Mutating a minibinder against a Bradyrhizobium response regulator

The surface covered by the starting binder lay along one helix of the target, a response regulator transcription factor from an unclassified Bradyrhizobium. Lysine and arginine side chains lined this face, with small and nonpolar residues between them. The binder was a 63-residue chain with three helices. All structures and changes in binding described here were computed, and none was measured.

Target sequence, possibly one domain of the protein: MQACDHIIIVDDDPSILKAVARLLRREGYKPVPFSSVTAFKANAELERAACVILDINLQDGSGIELRQYLNASRADVPVIFITGNEEPAVRQAALNAGCVALVSKPFSASELLVPIKKAVGA

Starting binder: MKKLSKKEQETRDFMRIYFELEDIAVAKGDLDALKALEEIYEKVPEEVREKFDAAYEERKKAQ

This is the structural model for those sequences.
Amino acid sequence: MQACDHIIIVDDDPSILKAVARLLRREGYKPVPFSSVTAFKANAELERAACVILDINLQDGSGIELRQYLNASRADVPVIFITGNEEPAVRQAALNAGCVALVSKPFSASELLVPIKKAVGA
Amino acid sequence: MKKLSKKEQETRDFMRIYFELEDIAVAKGDLDALKALEEIYEKVPEEVREKFDAAYEERKKAQ
């Protein structure tokens, strides 16, 4: 696996973070979980990220705003949004911001893993 | 290669059972089980986590 083998996941639900981490480790990736916008901005090693998974609604911000943050250094990184938000305008904003997939909560393992594998070439 | 120490045998057996439970959890879409398995992984010693990581890389190559 190349130096870009981290998959970052940002979600304020610890159950989602742990379950996604397990799925990612099973696939041979190193999951790097963050529970907030603040923690992500302070600590993420973006140069090692093969993919970034963003919950749209976070306690301290928006996954869509984080997509824009990524444009400053890693505009090229594949982004997958996860969301429980059914509002069409929010879903359209996520698609317009740029992503390889938008995955609805609740999701199965395959609903998340299929787009991840497409994004990173597995 | 066949003559593992007692500690190495225990680690191998633990990992085999862990992988079996993980495969079941993925097949069932059982996110609670996946969460529990991740919590277990976080608590094993670092040397054991390194063996898990190596095993996953080997499994990925076999795909």

A script chose the mutations, always in the binder. Each mutant was built on the running best and compared with it.

Mutant 1. L31F/K35A/E47S changed Leu31, which lay against the target's Ala19, and Lys35, which hydrogen-bonded to the target's Ser15 and touched its Lys18. Glu47 had no lasting contact. This mutant was predicted to bind more strongly than the start and became the running best. Phe31 reached beyond Ala19 to the target's Leu23 and Phe107, while Ala35 touched only Ser15. Covering more nonpolar surface and removing a positive charge beside Lys18 could both have helped.

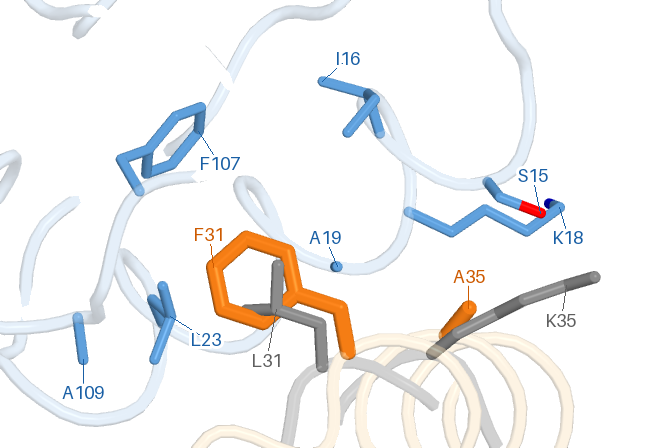
L31F and K35A near the target's Ser15, Lys18, Ala19, Leu23 and Phe107, with old side chains gray, new ones orange and target residues blue. Throughout, dashed lines are the polar contacts of just the one model drawn; only those that persist from model to model count as bonds in the text.

Mutant 2. V26Q/L37M/Y56K replaced Val26, which rested on the target's Arg26, and Leu37, which grazed its Arg22. Tyr56 had hydrogen-bonded to that Arg22 and lain along the target's Arg25 and Arg26. Predicted binding was sharply reduced, and the mutant was dropped. The complex could not be modelled reliably. A lysine among the arginines may have been repelled, though either other mutation could have contributed.

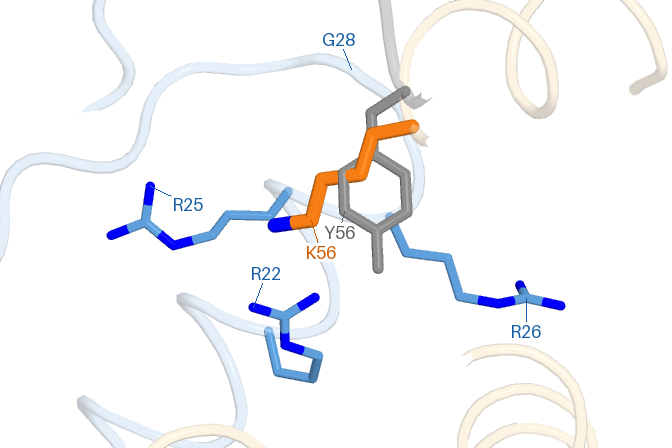
Y56K, superposed on the earlier design's pose, with the target's Arg22, Arg25 and Arg26.

Mutant 3. A35L/L37I altered Ala35, next to the target's Ser15, and Leu37, at the edge of its Arg22. The result was a much weaker predicted hit than the running best, with no dependable binding geometry. Leucine may have crowded the target helix, although the long, flexible lysine had fitted there. Isoleucine, branched close to the backbone, may also have disturbed the binder's second helix.

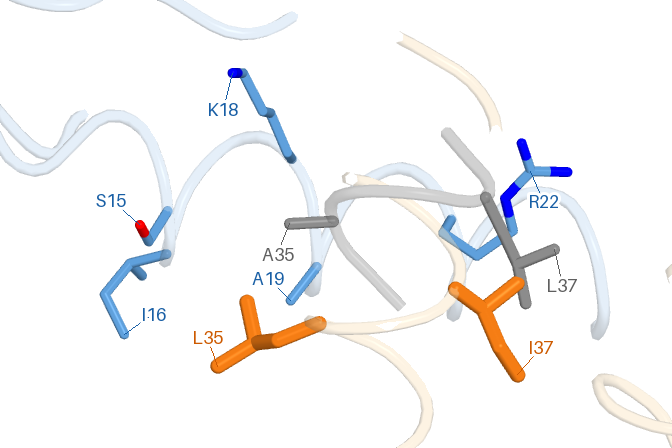
A35L and L37I with the target's Ser15, Lys18, Ala19 and Arg22.

Mutant 4. Y18F/D32E removed the hydroxyl from Tyr18, which both touched and hydrogen-bonded to the target's Arg22, and lengthened Asp32, which had no regular partner. The predicted effect on affinity was beneficial, and both mutations were kept. Phe18 still lay against Arg22, and Glu32 stayed clear of the target. The hydrogen bond was evidently dispensable, but the contacts did not explain the gain.

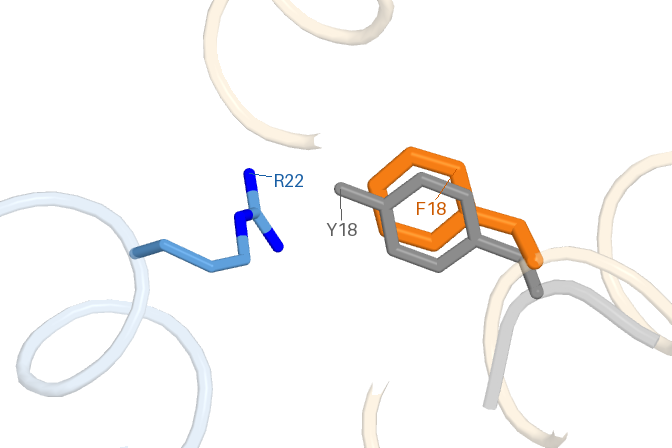
Y18F beside the target's Arg22.

Mutant 5. A35S/E38K changed Ala35, now touching the target's Ser15 and Lys18, and reversed the charge of Glu38. That glutamate lay among the target's Lys18, Ala21, Arg22 and Arg25, forming salt bridges with the arginines. The mutant was predicted to hold the target far more loosely than the running best. No trustworthy complex emerged. Replacing attraction with repulsion in this basic cluster seemed the likeliest cause.

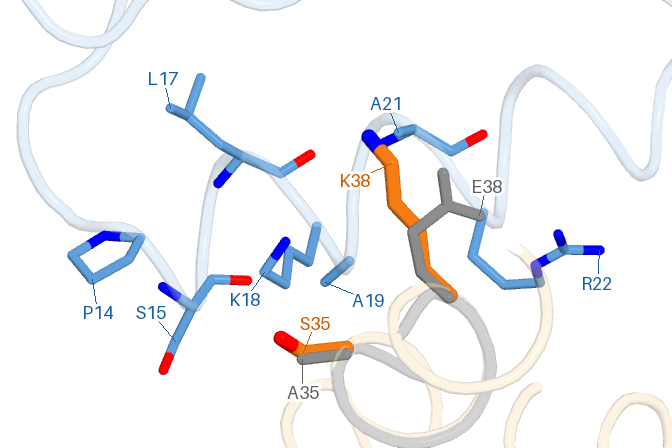
E38K and A35S, superposed on the earlier design's pose, with the target's Ser15, Lys18, Ala21 and Arg22.

Mutant 6. F31H/K60L replaced Phe31, seated on the target's Ala19, Leu23 and Phe107, and Lys60, which touched its Gly28. With these in place, the binder fell far short of the running best in predicted binding, and its position on the target was uncertain. Histidine kept a ring but made it polar, probably a poor match for this hydrophobic patch. The part played by Leu60 could not be separated.

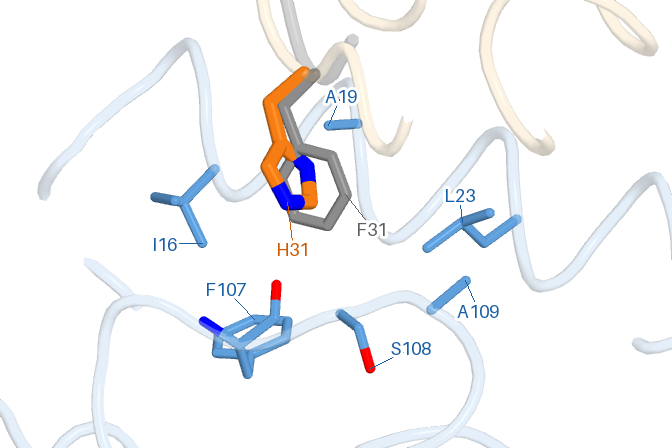
F31H, superposed on the earlier design's pose, with the target's Ala19, Leu23 and Phe107.

Mutant 7. K6W/K28R/E39D changed Lys6 and Lys28, both away from the interface, and shortened Glu39, which touched the target's Lys18. This mutant was predicted to bind about as strongly as the running best and was not kept. Asp39 gained a salt bridge to Lys18 while the binder's Glu42 lost its own, so the lysine seemed simply to have swapped partners.

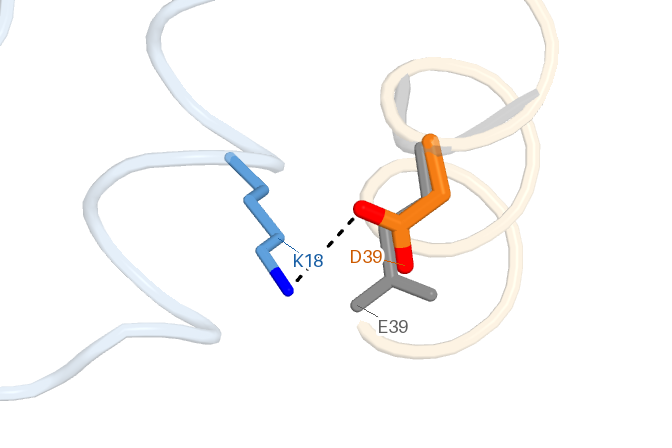
E39D beside the target's Lys18.

Mutant 8. F18L/E38K/R59Q altered Phe18, against the target's Arg22; Glu38, paired with its Arg22 and Arg25; and Arg59, whose positive charge lay near its Arg26. Computed binding dropped steeply, and the binder could not be placed with confidence. Any relief of repulsion at position 59 was apparently outweighed. E38K was again the main suspect, although losing the Phe18 ring may also have mattered.

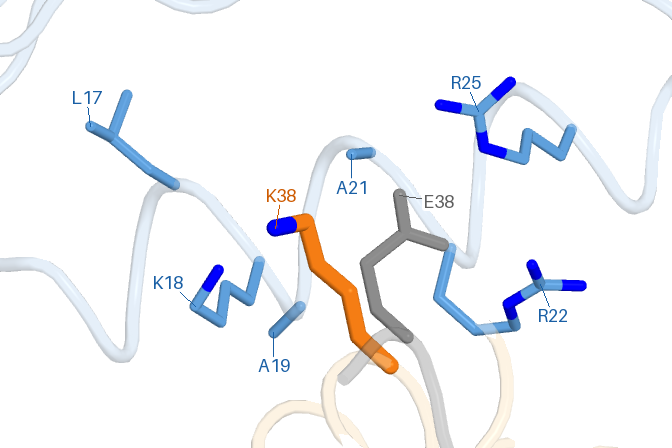
E38K, superposed on the earlier design's pose, with the target's Lys18, Arg22 and Arg25.

Mutant 9. Y56S/E57K/K60A changed the third helix. Tyr56 had hydrogen-bonded to the target's Arg22 and touched its Arg25 and Arg26, while Lys60 and, marginally, Glu57 met its Gly28. This was a stronger predicted hit, and it became the running best. Ser56 only brushed Arg25 and Arg26, Lys57 still skimmed Gly28, and Ala60 met the target's Glu27. The binder's Tyr41 gained a hydrogen bond to Arg25, so smaller side chains may have let the helices settle differently. The tyrosine at 56 was not essential, suggesting that its loss alone did not account for mutant 2.

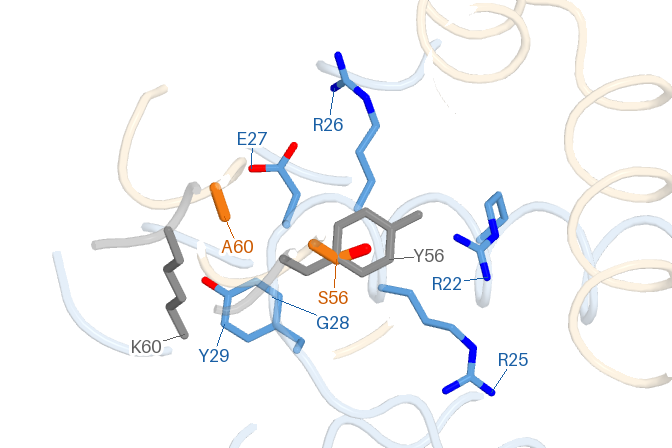
Y56S and K60A with the target's Arg22, Arg25, Arg26, Glu27 and Gly28.

Mutant 10. F18L/L34I/E39D replaced Phe18, on the target's Arg22; Leu34, nestled among its Ala19, Arg22 and Leu23; and Glu39, beside its Lys18. The predicted effect on affinity was strongly detrimental, and no reliable complex was obtained. Because E39D had been tolerated in mutant 7, the likelier causes were the missing ring at 18 or the shifted branch at 34.

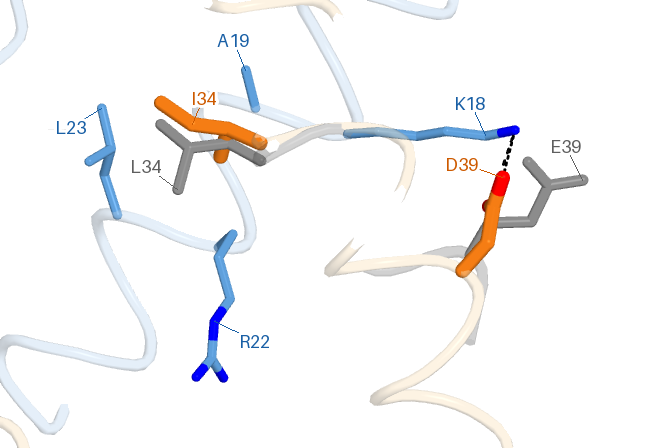
L34I and E39D with the target's Lys18, Ala19, Arg22 and Leu23.

Mutant 11. D23E/A35Y/E39W lengthened Asp23, salt-bridged to the target's Arg26. It also put rings in place of Ala35, now against the target's Lys18 and Ala19, and Glu39, against the same lysine. The modelled hold on the target was much looser than that of the running best. Yet Glu23 kept the salt bridge, Tyr35 reached the target's Pro14, Ser15 and Lys18, and Trp39 touched Lys18. The binder's Arg59 even lost its like-charge approach to Arg26. The contacts offered little explanation, though added bulk and one less acid near Lys18 were plausible costs.

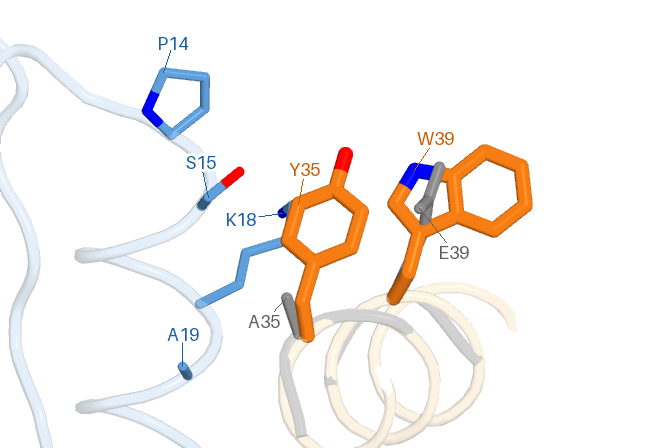
A35Y and E39W with the target's Pro14, Ser15, Lys18 and Ala19.

Mutant 12. V44L/R49Q changed Val44, in a loop, and Arg49, in the third helix, neither of which had a persistent target contact. With these in place, the binder outperformed the running best in predicted binding and replaced it. The new residues also stayed off the target. Any benefit was presumably indirect, perhaps through the binder's own packing or its lower positive charge.

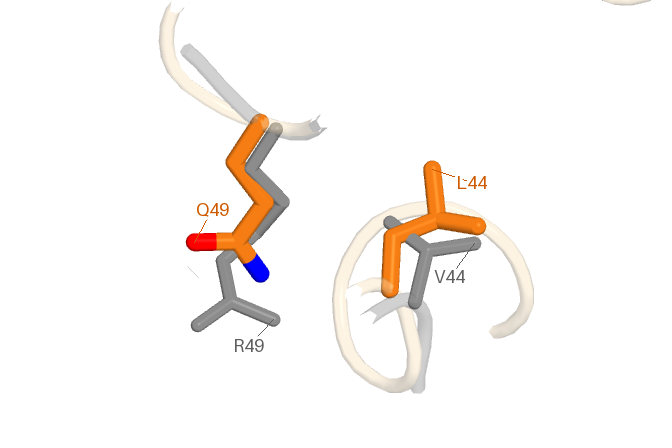
V44L and R49Q, with no target residue near enough to be drawn.

Mutant 13. F18W/Y41L altered Phe18 and Tyr41, whose rings both touched the target's Arg22. Tyr41 also lay against its Arg25 and hydrogen-bonded to it. This mutant was predicted to bind far more weakly than the running best. Trp18 stayed on Arg22, but Leu41 hardly reached it and no longer met Arg25. The binder's Ser56 gained a hydrogen bond to Arg22, while its Leu34 and Leu37 lost contact with that arginine and its Glu38 with the target's Ala21. The enclosure around Arg22 appeared to have loosened.

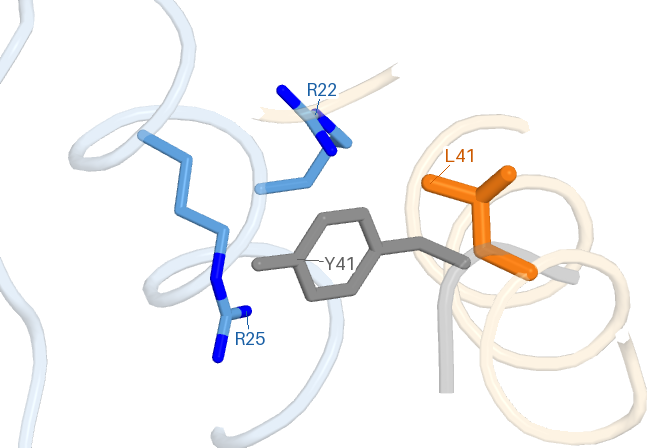
Y41L with the target's Arg22 and Arg25.

Mutant 14. F31L/L34Y reverted Phe31, on the target's Ala19, Leu23 and Phe107, and enlarged Leu34, on its Ala19, Arg22 and Leu23. Predicted binding was greatly reduced. Leu31 reached only Ala19. Tyr34 kept the leucine's partners, but the binder's Ala35 lost touch with the target's Lys18. The mutant gave up nonpolar contact, and the larger ring may have propped the helices apart.

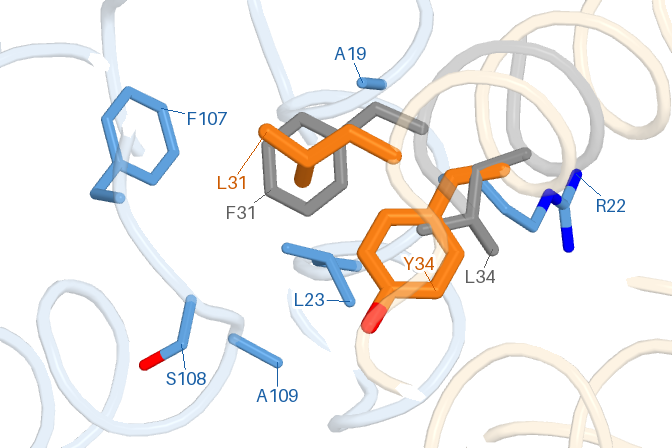
L34Y and F31L with the target's Ala19, Arg22, Leu23 and Phe107.

Mutant 15. K6F/E20A/F31M changed Lys6 and Glu20, both outside the interface, along with Phe31 on the target's Ala19, Leu23 and Phe107. The prediction was a hit comparable to the running best, which stayed in place. Met31 lost Leu23 but still spanned Ala19 and Phe107. This suggested that nonpolar reach mattered more here than aromaticity.

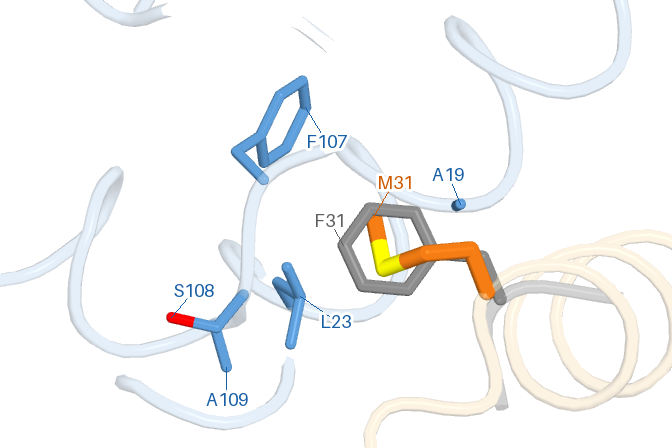
F31M with the target's Ala19, Leu23 and Phe107.

Mutant 16. D23S/L34F/D53Y replaced Asp23, paired with the target's Arg26; Leu34, on its Ala19, Arg22 and Leu23; and Asp53, just within reach of its Arg25. The expected effect on affinity was severely detrimental. Ser23 lost the salt bridge, and Tyr53 merely grazed the target's Gly28 and Tyr29. Phe34 retained the leucine's partners, but the binder's Ala35 again parted from the target's Lys18. Both the lost acids and the bulk at 34 probably counted against it.

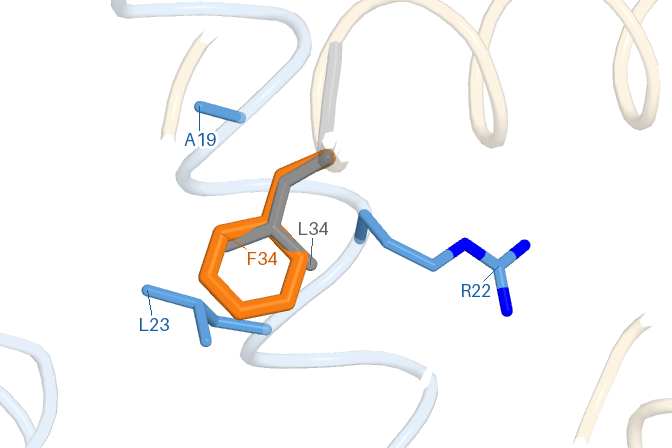
L34F with the target's Ala19, Arg22 and Leu23.

Mutant 17. A27E/K28R/E39D changed Ala27 and Lys28, which did not engage the target, and Glu39, beside its Lys18. The binder was predicted to hold on about as tightly as the running best, and the mutations were not retained. As in mutant 7, Asp39 took over the Lys18 salt bridge from the binder's Glu42, apparently an even trade.

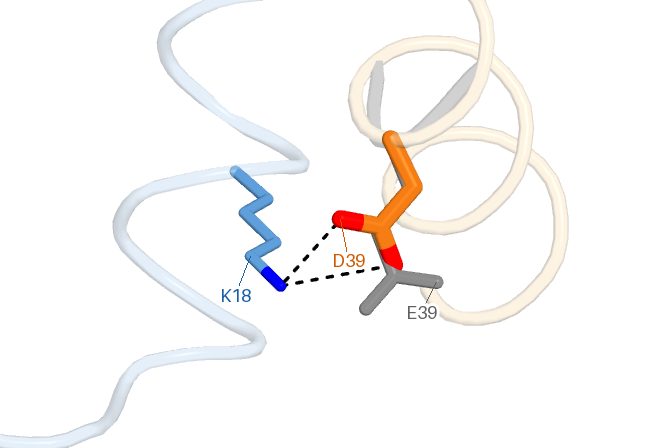
E39D next to the target's Lys18.

Mutant 18. E22S/E38A/A60R removed Glu22, salt-bridged to the target's Arg22 and Arg26, and Glu38, salt-bridged to its Arg22 and Arg25. It also put arginine in place of Ala60, beside the target's Glu27. The mutant badly underperformed the running best in predicted binding and had no well-defined position on the target. Stripping the arginine cluster of its main counter-charges was the probable reason.

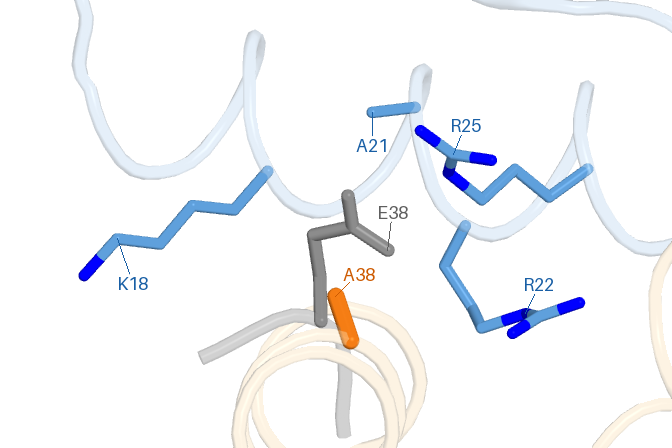
E38A with the target's Lys18, Ala21, Arg22 and Arg25.

Mutant 19. F18D/L34E/Y41D placed acids at Phe18, Leu34 and Tyr41, all of which touched the target's Arg22. Leu34 also covered the target's Ala19 and Leu23, and Tyr41 bonded to its Arg25. This mutant was predicted to bind far more weakly, and no convincing complex was found. Negative charge apparently could not replace nonpolar packing, and crowded carboxylates may have destabilized the binder itself.

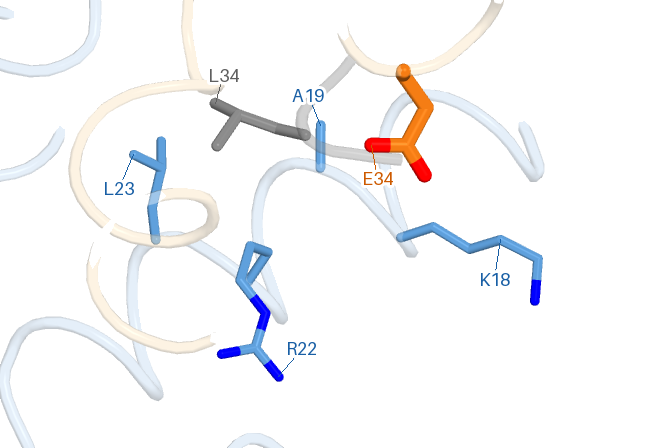
L34E, superposed on the earlier design's pose, with the target's Ala19, Arg22 and Leu23.

The best design overall was mutant 12, carrying Y18F/L31F/D32E/K35A/V44L/E47S/R49Q/Y56S/E57K/K60A. It was predicted to bind far better than the start, with a confidently modelled interface.

Final binder: MKKLSKKEQETRDFMRIFFELEDIAVAKGDFEALAALEEIYEKLPESVQEKFDAASKERAKAQ

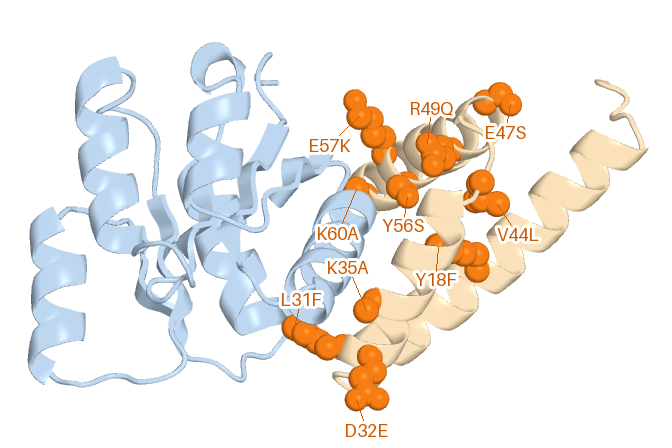
The final complex, with the target pale blue, the binder pale orange and side chains that differ from the start as orange spheres.

Mutations always came in groups, so the preferences at individual positions remained inferences. The predictions favored a binder that met the target's basic residues with well-placed acids: Glu38 for Arg22 and Arg25, Glu22 for Arg22 and Arg26, Asp23 for Arg26, and either Glu42 or Asp39 for Lys18. They also favored enclosing the target's Arg22 with the binder's Phe18, Leu34, Leu37 and Tyr41, the last also hydrogen-bonding to Arg25.

On the target's nonpolar patch, they favored phenylalanine or methionine at binder position 31, long enough to reach from Ala19 to Phe107, with leucine at 34 and alanine at 35. Small residues suited 56 and 60. The changes to avoid, on these predictions, were removing or reversing the acids facing the arginines, putting polar or charged groups at 31 or 34, adding bulk at 34 or 35, and giving up the rings at 18 and 41.